The target is a bacterial DUF86 domain-containing protein.

Target sequence: MNSNNIQLLKENIEAMDSAIRWLKRSYGICNQIGIKTDYTDEEYDAFETLTSRYARAIDLIVRKVLRTIDIVLFEQPGTLIDTVNRAERRGLIDSVSELRTMTDLRNEIAHDYIKADLVETFENTLNQTPKIIALAKRIEDYVAHHAQISS

Starting minibinder: GHSSALSAERKEAMMDMLEDLLEDLQRDKAYLERQAAESNDEEERELLMEFADFLQDDMEELRELMEELREAMEEQQ

Folding the sequences together gives this model.
């Protein structure tokens, strides 16, 4: 693989970084609001924004950035499960189950905007957001320290 | 009017986010297909096309999620 695939990885990391900046902004706001039983319209909009930005960030990481790392490193293409297993071996996540929890929450967010268990979705999103921010940082450090990618 | 009254707007925003992701994946897929068509290395062409096929699988998963979300929205009204 050559410089064209490295350029694609750089573009996907830039998109991830942008999504992470917006996610961090929403996290700060929602963390100050906290988990409640009743929200003002503004508070509810803030949490909705957090869940949307969370879902975008995890999709960019898993479906674009991790796959593009595999391309640049000449890994055999595979299923999403193969990509997740490689991320664990690279030290980007502690276990496959952590990334599965992140993607399961993304699916819950997509299905479940109305139910009373939105509080559970909001709390789970607050709990997972720092982990996704940490994952993005590990990806950047990984890319910066691998000669095949950083040159 | 509070959280439940705004649910349709939030569902539309999530659908828009998923549509944007689909467009992003289509661009990546098209990029890989173009790189494969321009490559003189048969093994590289096969690898890039296999990655493009897996991006297509990812896009199909997102479309299925979007359909599930659309069905859930319709079941409410």
């Amino acid at each position: 693989m050559n410089s064209n695939n490295i350029q694609l990885l750089k573009e996907n990391i830039e998109a991830m970084d942008s999504a992470i900046r917006w996610l961090k902004r929403s996290y700060g706001i929602c963390n100050q609001i906290g988990i409640k039983t009743d929200y003002t319209d503004e508070e509810y909009d803030a949490f909705e924004t957090l869940t949307s930005r969370y879902a975008r960030a995890i999709d960019l990481i898993v479906r674009k950035v991790l796959r593009t790392i595999d391309i640049v490193l000449f890994e055999q293409p595979g299923t999403l499960i193969d990509t997740v297993n490689r991320a664990e071996r690279r030290g980007l996540i502690d276990s496959v189950s952590e990334l599965r929890t992140m993607t399961d929450l993304r699916n819950e967010i997509a299905h479940d905007y109305i139910k009373a268990d939105l509080v559970e979705t909001f709390e789970n999103t607050l709990n997972q957001t720092p982990k996704i921010i940490a994952l993005a940082k590990r990806i950047e450090d990984y890319v910066a320290h691998h000669a095949q990618i950083s040159s | 009017g509070h959280s439940s009254a705004l649910s349709a707007e939030r569902k539309e925003a999530m659908m828009d986010m998923l549509e944007d992701l689909l467009e992003d994946l289509q661009r990546d897929k098209a990029y890989l297909e173009r790189q494969a068509a321009e490559s003189n290395d048969e093994e590289e062409r096969e690898l890039l096309m296999e990655f493009a096929d897996f991006l297509q699988d990812d896009m199909e998963e997102l479309r299925e999620l979007m359909e599930e979300l659309r069905e859930a929205m319709e079941e409410q009204q």

Every structure and effect below comes from a model's prediction of the interface, not from measurement.

Problem: What does Phe51→Tyr, in the binder's second helix, do to the starting design?

Solution: Predicted binding is about the same, so the start remains the running best. Phe51 rests against target Asp70, Ile71 and Pro77. Tyrosine adds a hydroxyl to that ring, but the mutant cannot be placed reliably, leaving its contacts unknown.

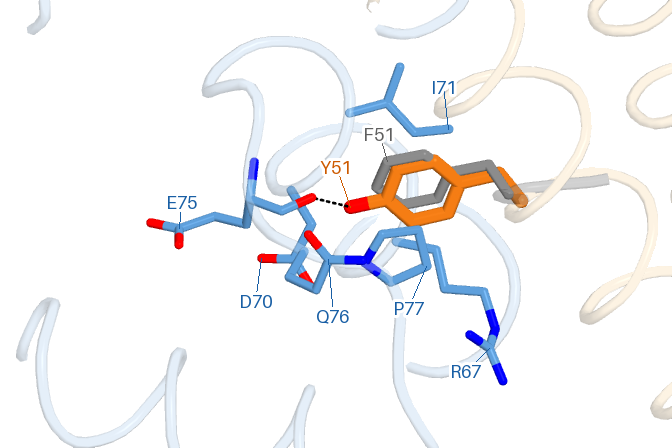
Phe51→Tyr near target Asp70, Ile71 and Pro77, with the old side chain gray, the new one orange and target residues blue. Throughout, dashed lines are the polar contacts of just the one model drawn; the discussion ignores those that don't recur across predictions.

Problem: How does Arg10→Tyr, in the first helix, fare?

Solution: Computed binding goes up, and the mutation is kept. Arginine lies against target Tyr44, Glu48 and Tyr113; tyrosine meets Glu48 and Ser52 and hydrogen-bonds to Thr51. Binder Met14 loses target Tyr113, while binder Leu6 gains target Glu48, Tyr113 and Leu118. The rigid ring may seat this end of the helix better.

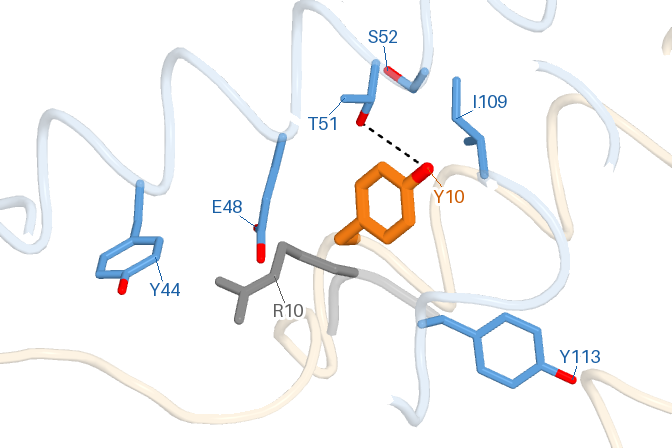
Arg10→Tyr among target Tyr44, Glu48, Thr51, Ser52 and Tyr113.

Problem: What follows from Leu6→Pro, Phe51→Tyr and Phe54→Glu together?

Solution: The predicted effect is negative, and none is kept. Leu6 touches the patch around target Tyr113, and both phenylalanines touch target Pro77. Proline may disturb the first helix, but the new pose is uncertain and no single mutation can be blamed.

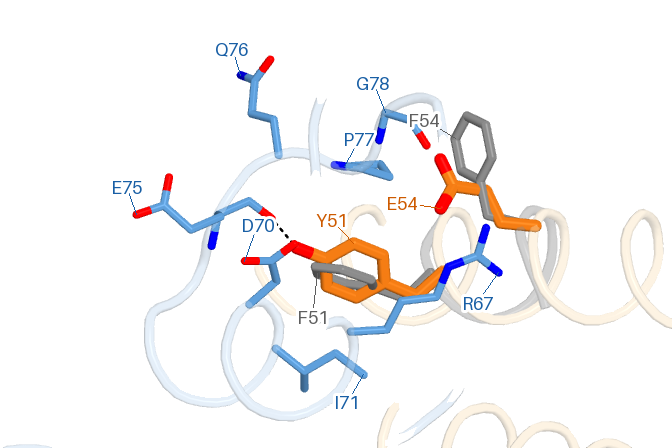
Phe51→Tyr and Phe54→Glu near target Arg67, Pro77 and Gly78.

Problem: What about Tyr31→Leu, Glu61→Ile and Glu68→Lys, spread over both helices?

Solution: Predicted binding is far weaker, and the design is dropped. In the running best, Tyr31 hydrogen-bonds to the backbone of target Asn4, Glu61 forms a salt bridge with target Arg63, and Glu68 hydrogen-bonds to target His111. No reliable pose emerges, but leucine and isoleucine cannot make those polar bonds, and lysine reverses a charge.

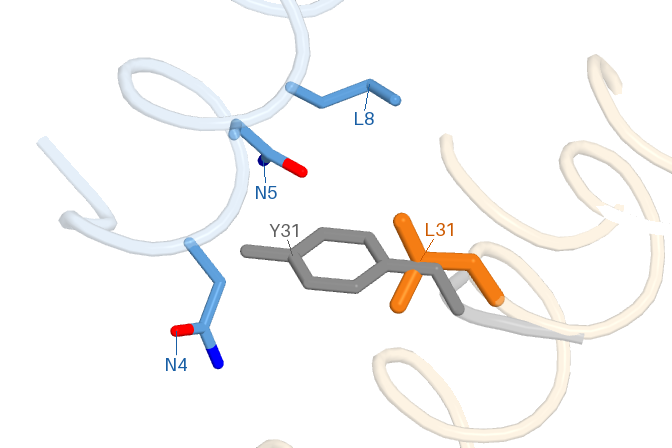
Tyr31→Leu beside target Asn4, Asn5 and Leu8.

Problem: How do the neighbouring mutations Glu50→Ser and Phe51→Tyr perform?

Solution: The modelled interaction gets weaker, so neither is kept. Both original side chains lean on target Pro77. Serine may be too short to reach it, though the mutant's placement is too doubtful to tell.

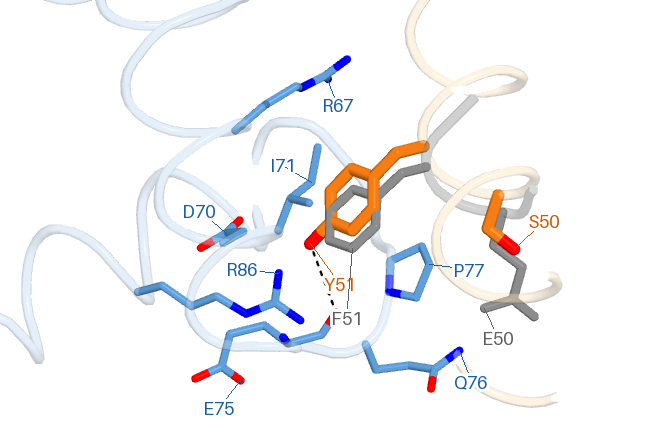
Glu50→Ser and Phe51→Tyr near target Gln76, Pro77 and Arg86.

Problem: What does Phe54→Glu do alone?

Solution: This design is more likely to bind, by the model, and becomes the running best. Phenylalanine covers target Pro77, Gly78 and Thr79, whereas glutamate keeps only Pro77. Binder Met17 shifts from target Ser52 to Ala55. These contacts do not explain the gain, though an acid may suit nearby target Arg67.

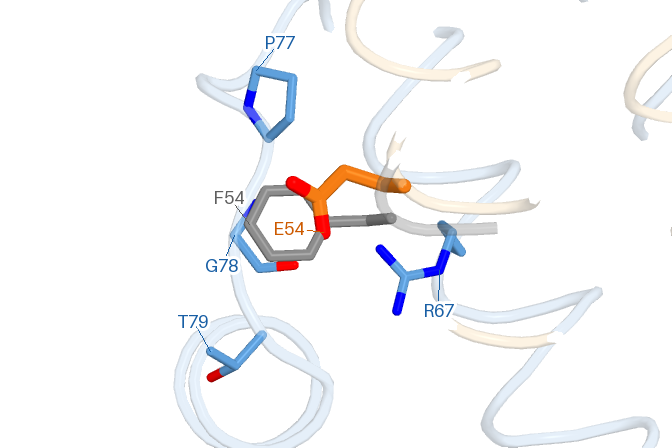
Phe54→Glu beside target Arg67, Pro77, Gly78 and Thr79.

Problem: What comes of combining Gly1→Ser, Leu21→Thr and Leu47→Arg?

Solution: Computed binding holds roughly steady, and the running best stands. Position 1 has no lasting contact either way. Thr21 keeps target Asp59 and adds a hydrogen bond to target Arg56. Arg47 keeps target Phe74 and Pro77 and bonds to the target backbone at Ile71 and Glu75. Extra hydrogen bonds need not bring a net gain, perhaps because they replace bonds to water.

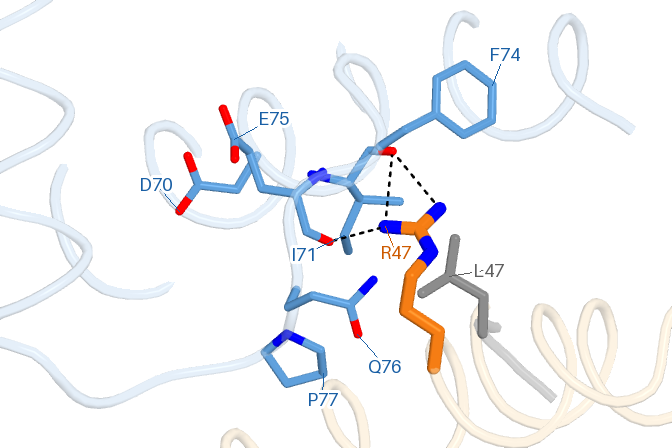
Leu47→Arg near target Ile71, Phe74, Glu75 and Pro77.

Problem: What is the effect of Leu65→Glu, late in the second helix?

Solution: Computed binding goes down, so leucine stays. It sits against target Ala110 and His111; glutamate keeps His111 but trades Ala110 for a salt bridge with Arg106. The nonpolar contact may be worth more here than the charge pair.

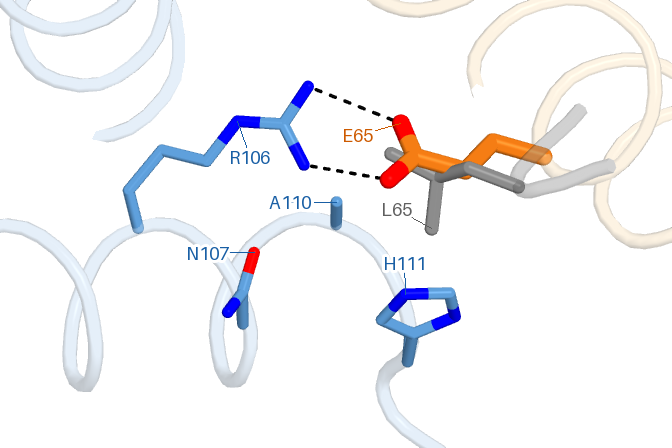
Leu65→Glu beside target Arg106, Ala110 and His111.

Problem: How does the design respond to Tyr10→His and Leu25→Gln in the first helix?

Solution: It is far less likely to bind, by the model, and is set aside. Tyr10 engages target Glu48, Thr51 and Tyr113, while Leu25 lies along target Lys64. A smaller ring and a polar amide could loosen both patches, but their contacts are unresolved and their effects inseparable.

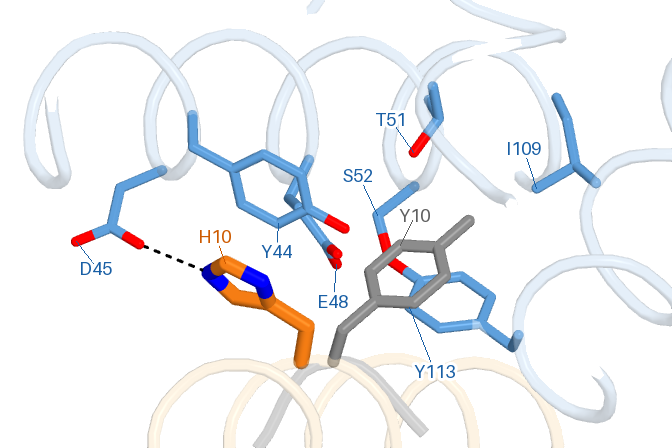
Tyr10→His among target Glu48, Thr51 and Tyr113.

Problem: What happens when Leu21→Thr and Leu47→Arg come with Leu55→Ile?

Solution: Predicted binding is stronger, and all three carry forward. Thr21 again bonds to target Arg56, now leaving Asp59, and binder Arg47 repeats its backbone bonds. Leu55 only grazes target Arg63 and Arg67, whereas isoleucine settles against Arg67. Since the other two mutations make little difference alongside Gly1→Ser, isoleucine plausibly tips the balance, though it is not tested alone.

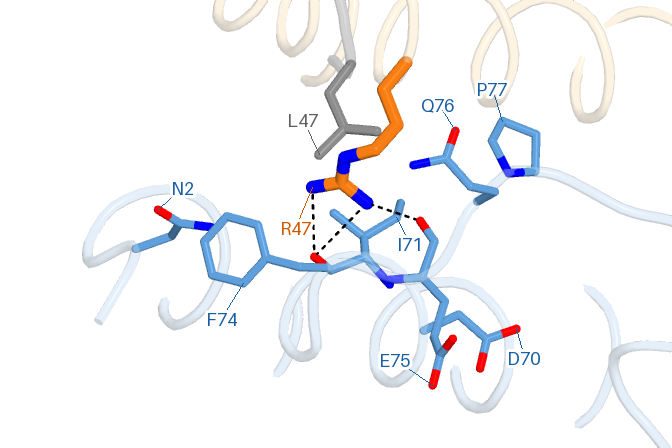
Leu47→Arg beside target Ile71, Phe74, Glu75 and Pro77.

Problem: What does Tyr10→Asn do?

Solution: The modelled interaction gets much weaker, and tyrosine stays. Its ring now touches target Glu48, Tyr113 and Leu118. Asparagine keeps Tyr113 and hydrogen-bonds to target Glu48 and Ser52, but the binder adopts a different pose. Together with the arginine and histidine designs, this suggests that a large aromatic side chain suits the site.

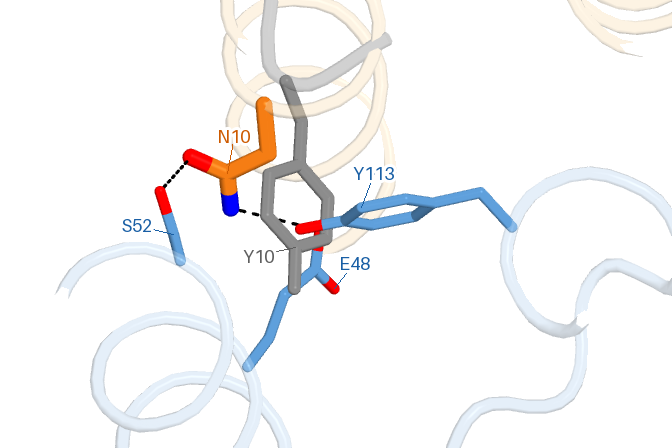
Tyr10→Asn near target Glu48, Ser52 and Tyr113, with the old binder laid onto the new pose.

Problem: How do Met14→Phe and Phe51→Tyr, one in each helix, fare together?

Solution: Computed binding goes up sharply, giving a new running best. Met14 touches only target Tyr113, while phenylalanine also reaches Ser52, Ala55, Ile109 and Ala110, apparently filling a largely nonpolar hollow. Tyr51 gives up target Asp70, keeps Arg67, Ile71, Gln76 and Pro77, and hydrogen-bonds to the target backbone at Glu75 and Gln76. Either or both may drive the gain.

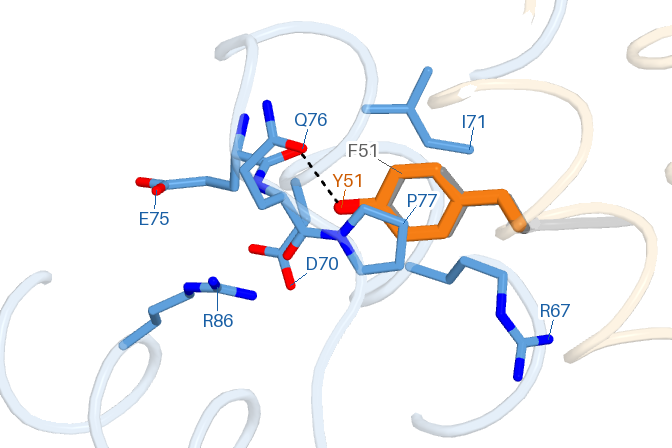
Phe51→Tyr among target Arg67, Ile71, Glu75, Gln76 and Pro77.

Problem: What about Ala5→Arg and Asp20→Glu in the first helix?

Solution: The predicted effect is about neutral, and neither is kept. Position 5 has no stable target contact before or after. Asp20 just brushes target Arg56, and the longer glutamate forms a salt bridge with it, to no evident benefit.

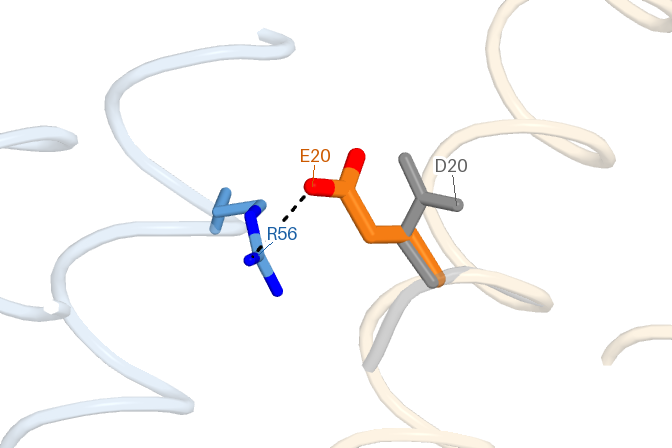
Asp20→Glu beside target Arg56.

Problem: What follows from Asp58→Asn, midway along the second helix?

Solution: Predicted binding is much weaker, so aspartate stays. It forms salt bridges with both target Arg63 and Arg67, and the mutant has no dependable pose. Asparagine is similar in size but neutral, which points to the charge as the important feature.

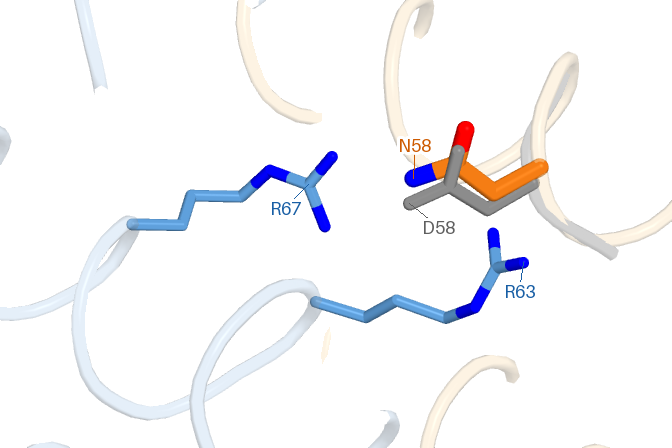
Asp58→Asn near target Arg63 and Arg67, with the variant laid onto the earlier design's pose.

Problem: How does Met17→Thr, in the first helix, perform?

Solution: The design is about as likely to bind, by the model, and methionine stays. Both side chains touch target Arg56. Threonine adds a hydrogen bond to target Ser52, while binder Glu54 loses target Pro77, so small changes may cancel.

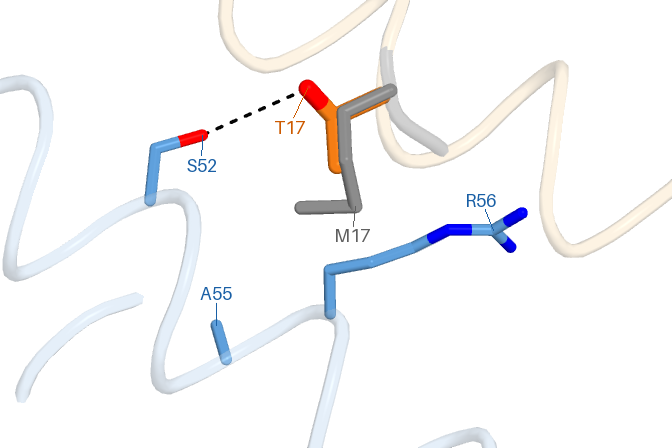
Met17→Thr beside target Ser52, Ala55 and Arg56.

Problem: What does Gly1→Ser do alone?

Solution: Computed binding hardly moves, and the running best stands. Neither residue makes lasting contact with the target from this tip of the binder, which probably explains the indifference.

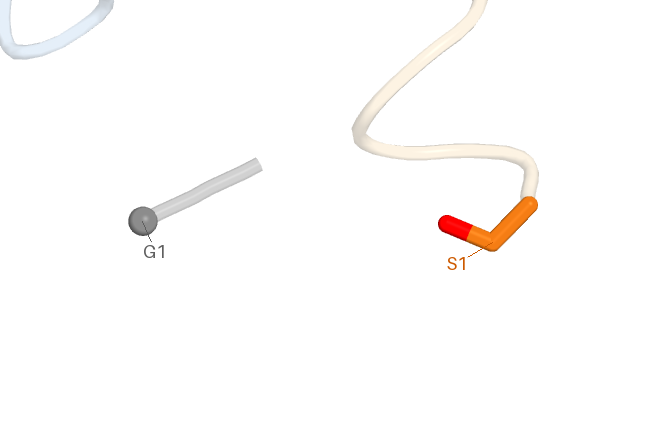
Gly1→Ser, with the old binder laid onto the new pose and no target residue close enough to draw.

Problem: What comes of Ser4→Gly, Gln35→Val and Glu68→Leu?

Solution: The modelled interaction is essentially unchanged, and none carries forward. Position 4 has no steady partner either way. Val35 still touches target Asn4 but lacks glutamine's hydrogen bond, and Leu68 meets target Ile114 as glutamate does. Binder Tyr10 loses target Tyr113. The mutated positions appear tolerant, at least together.

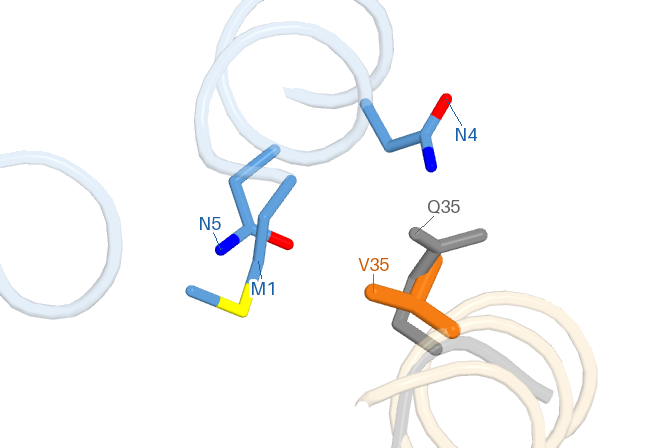
Gln35→Val near target Met1, Asn4 and Asn5.

Problem: What is the effect of Leu32→Arg with Tyr51→Phe?

Solution: The predicted effect is strongly negative, and both are discarded. Leu32 nestles against target Leu8 and Ile71; arginine keeps Ile71 but trades Leu8 for a hydrogen bond to Asn5. Phe51 retains the ring contacts without the bonds to target Glu75 and Gln76. Binder Tyr10 also loses target Tyr44 and Asp45, and binder Lys11 loses target Ile114. A charge in a nonpolar patch, the missing hydroxyl or both could be responsible.

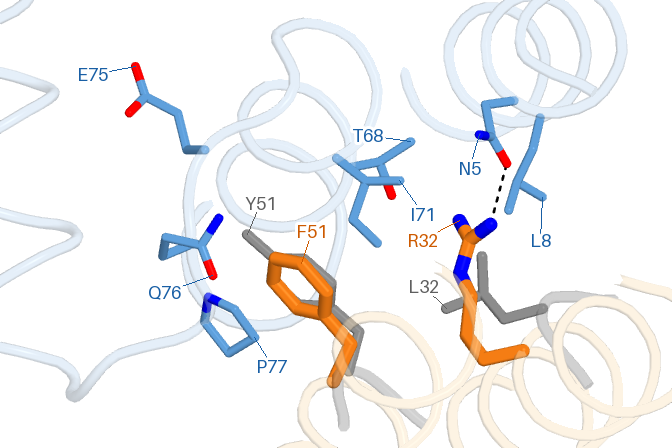
Leu32→Arg and Tyr51→Phe near target Asn5, Leu8, Ile71, Glu75 and Gln76.

The best design overall carries Arg10→Tyr, Met14→Phe, Leu21→Thr, Leu47→Arg, Phe51→Tyr, Phe54→Glu and Leu55→Ile, and its predicted binding is far stronger than the start's.

Final sequence: GHSSALSAEYKEAFMDMLEDTLEDLQRDKAYLERQAAESNDEEERERLMEYADEIQDDMEELRELMEELREAMEEQQ

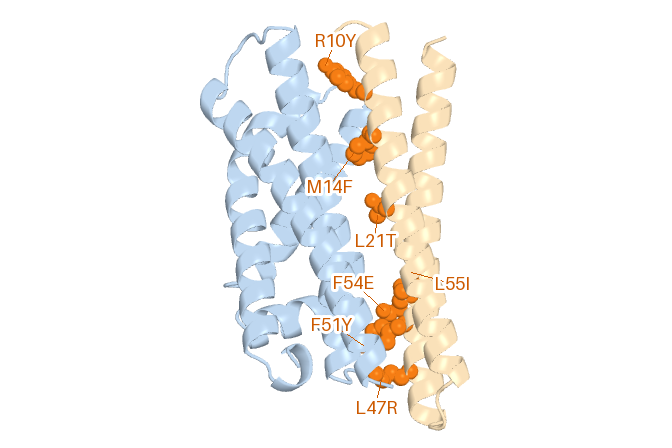
The final complex, with the target pale blue, the binder pale orange and side chains that differ from the start as orange spheres.

On the binder's first helix, the predictions favor large aromatic residues near target Tyr113: tyrosine at 10 and, in company with Tyr51, phenylalanine at 14. On the second helix they favor acids facing target Arg63 and Arg67, most clearly binder Asp58, with Glu54 and Glu61 also forming salt bridges in the final model. Binder Arg47 and Tyr51 combine packing with hydrogen bonds to the backbone around target Glu75, but like Thr21 and Ile55 in the binder, they are favored only in combinations.

The predictions also favor keeping leucine at binder position 65 and, less certainly, at 25 and 32. They argue against shrinking Tyr10, neutralizing Asp58 or assuming that an added hydrogen bond or salt bridge is enough to improve a design.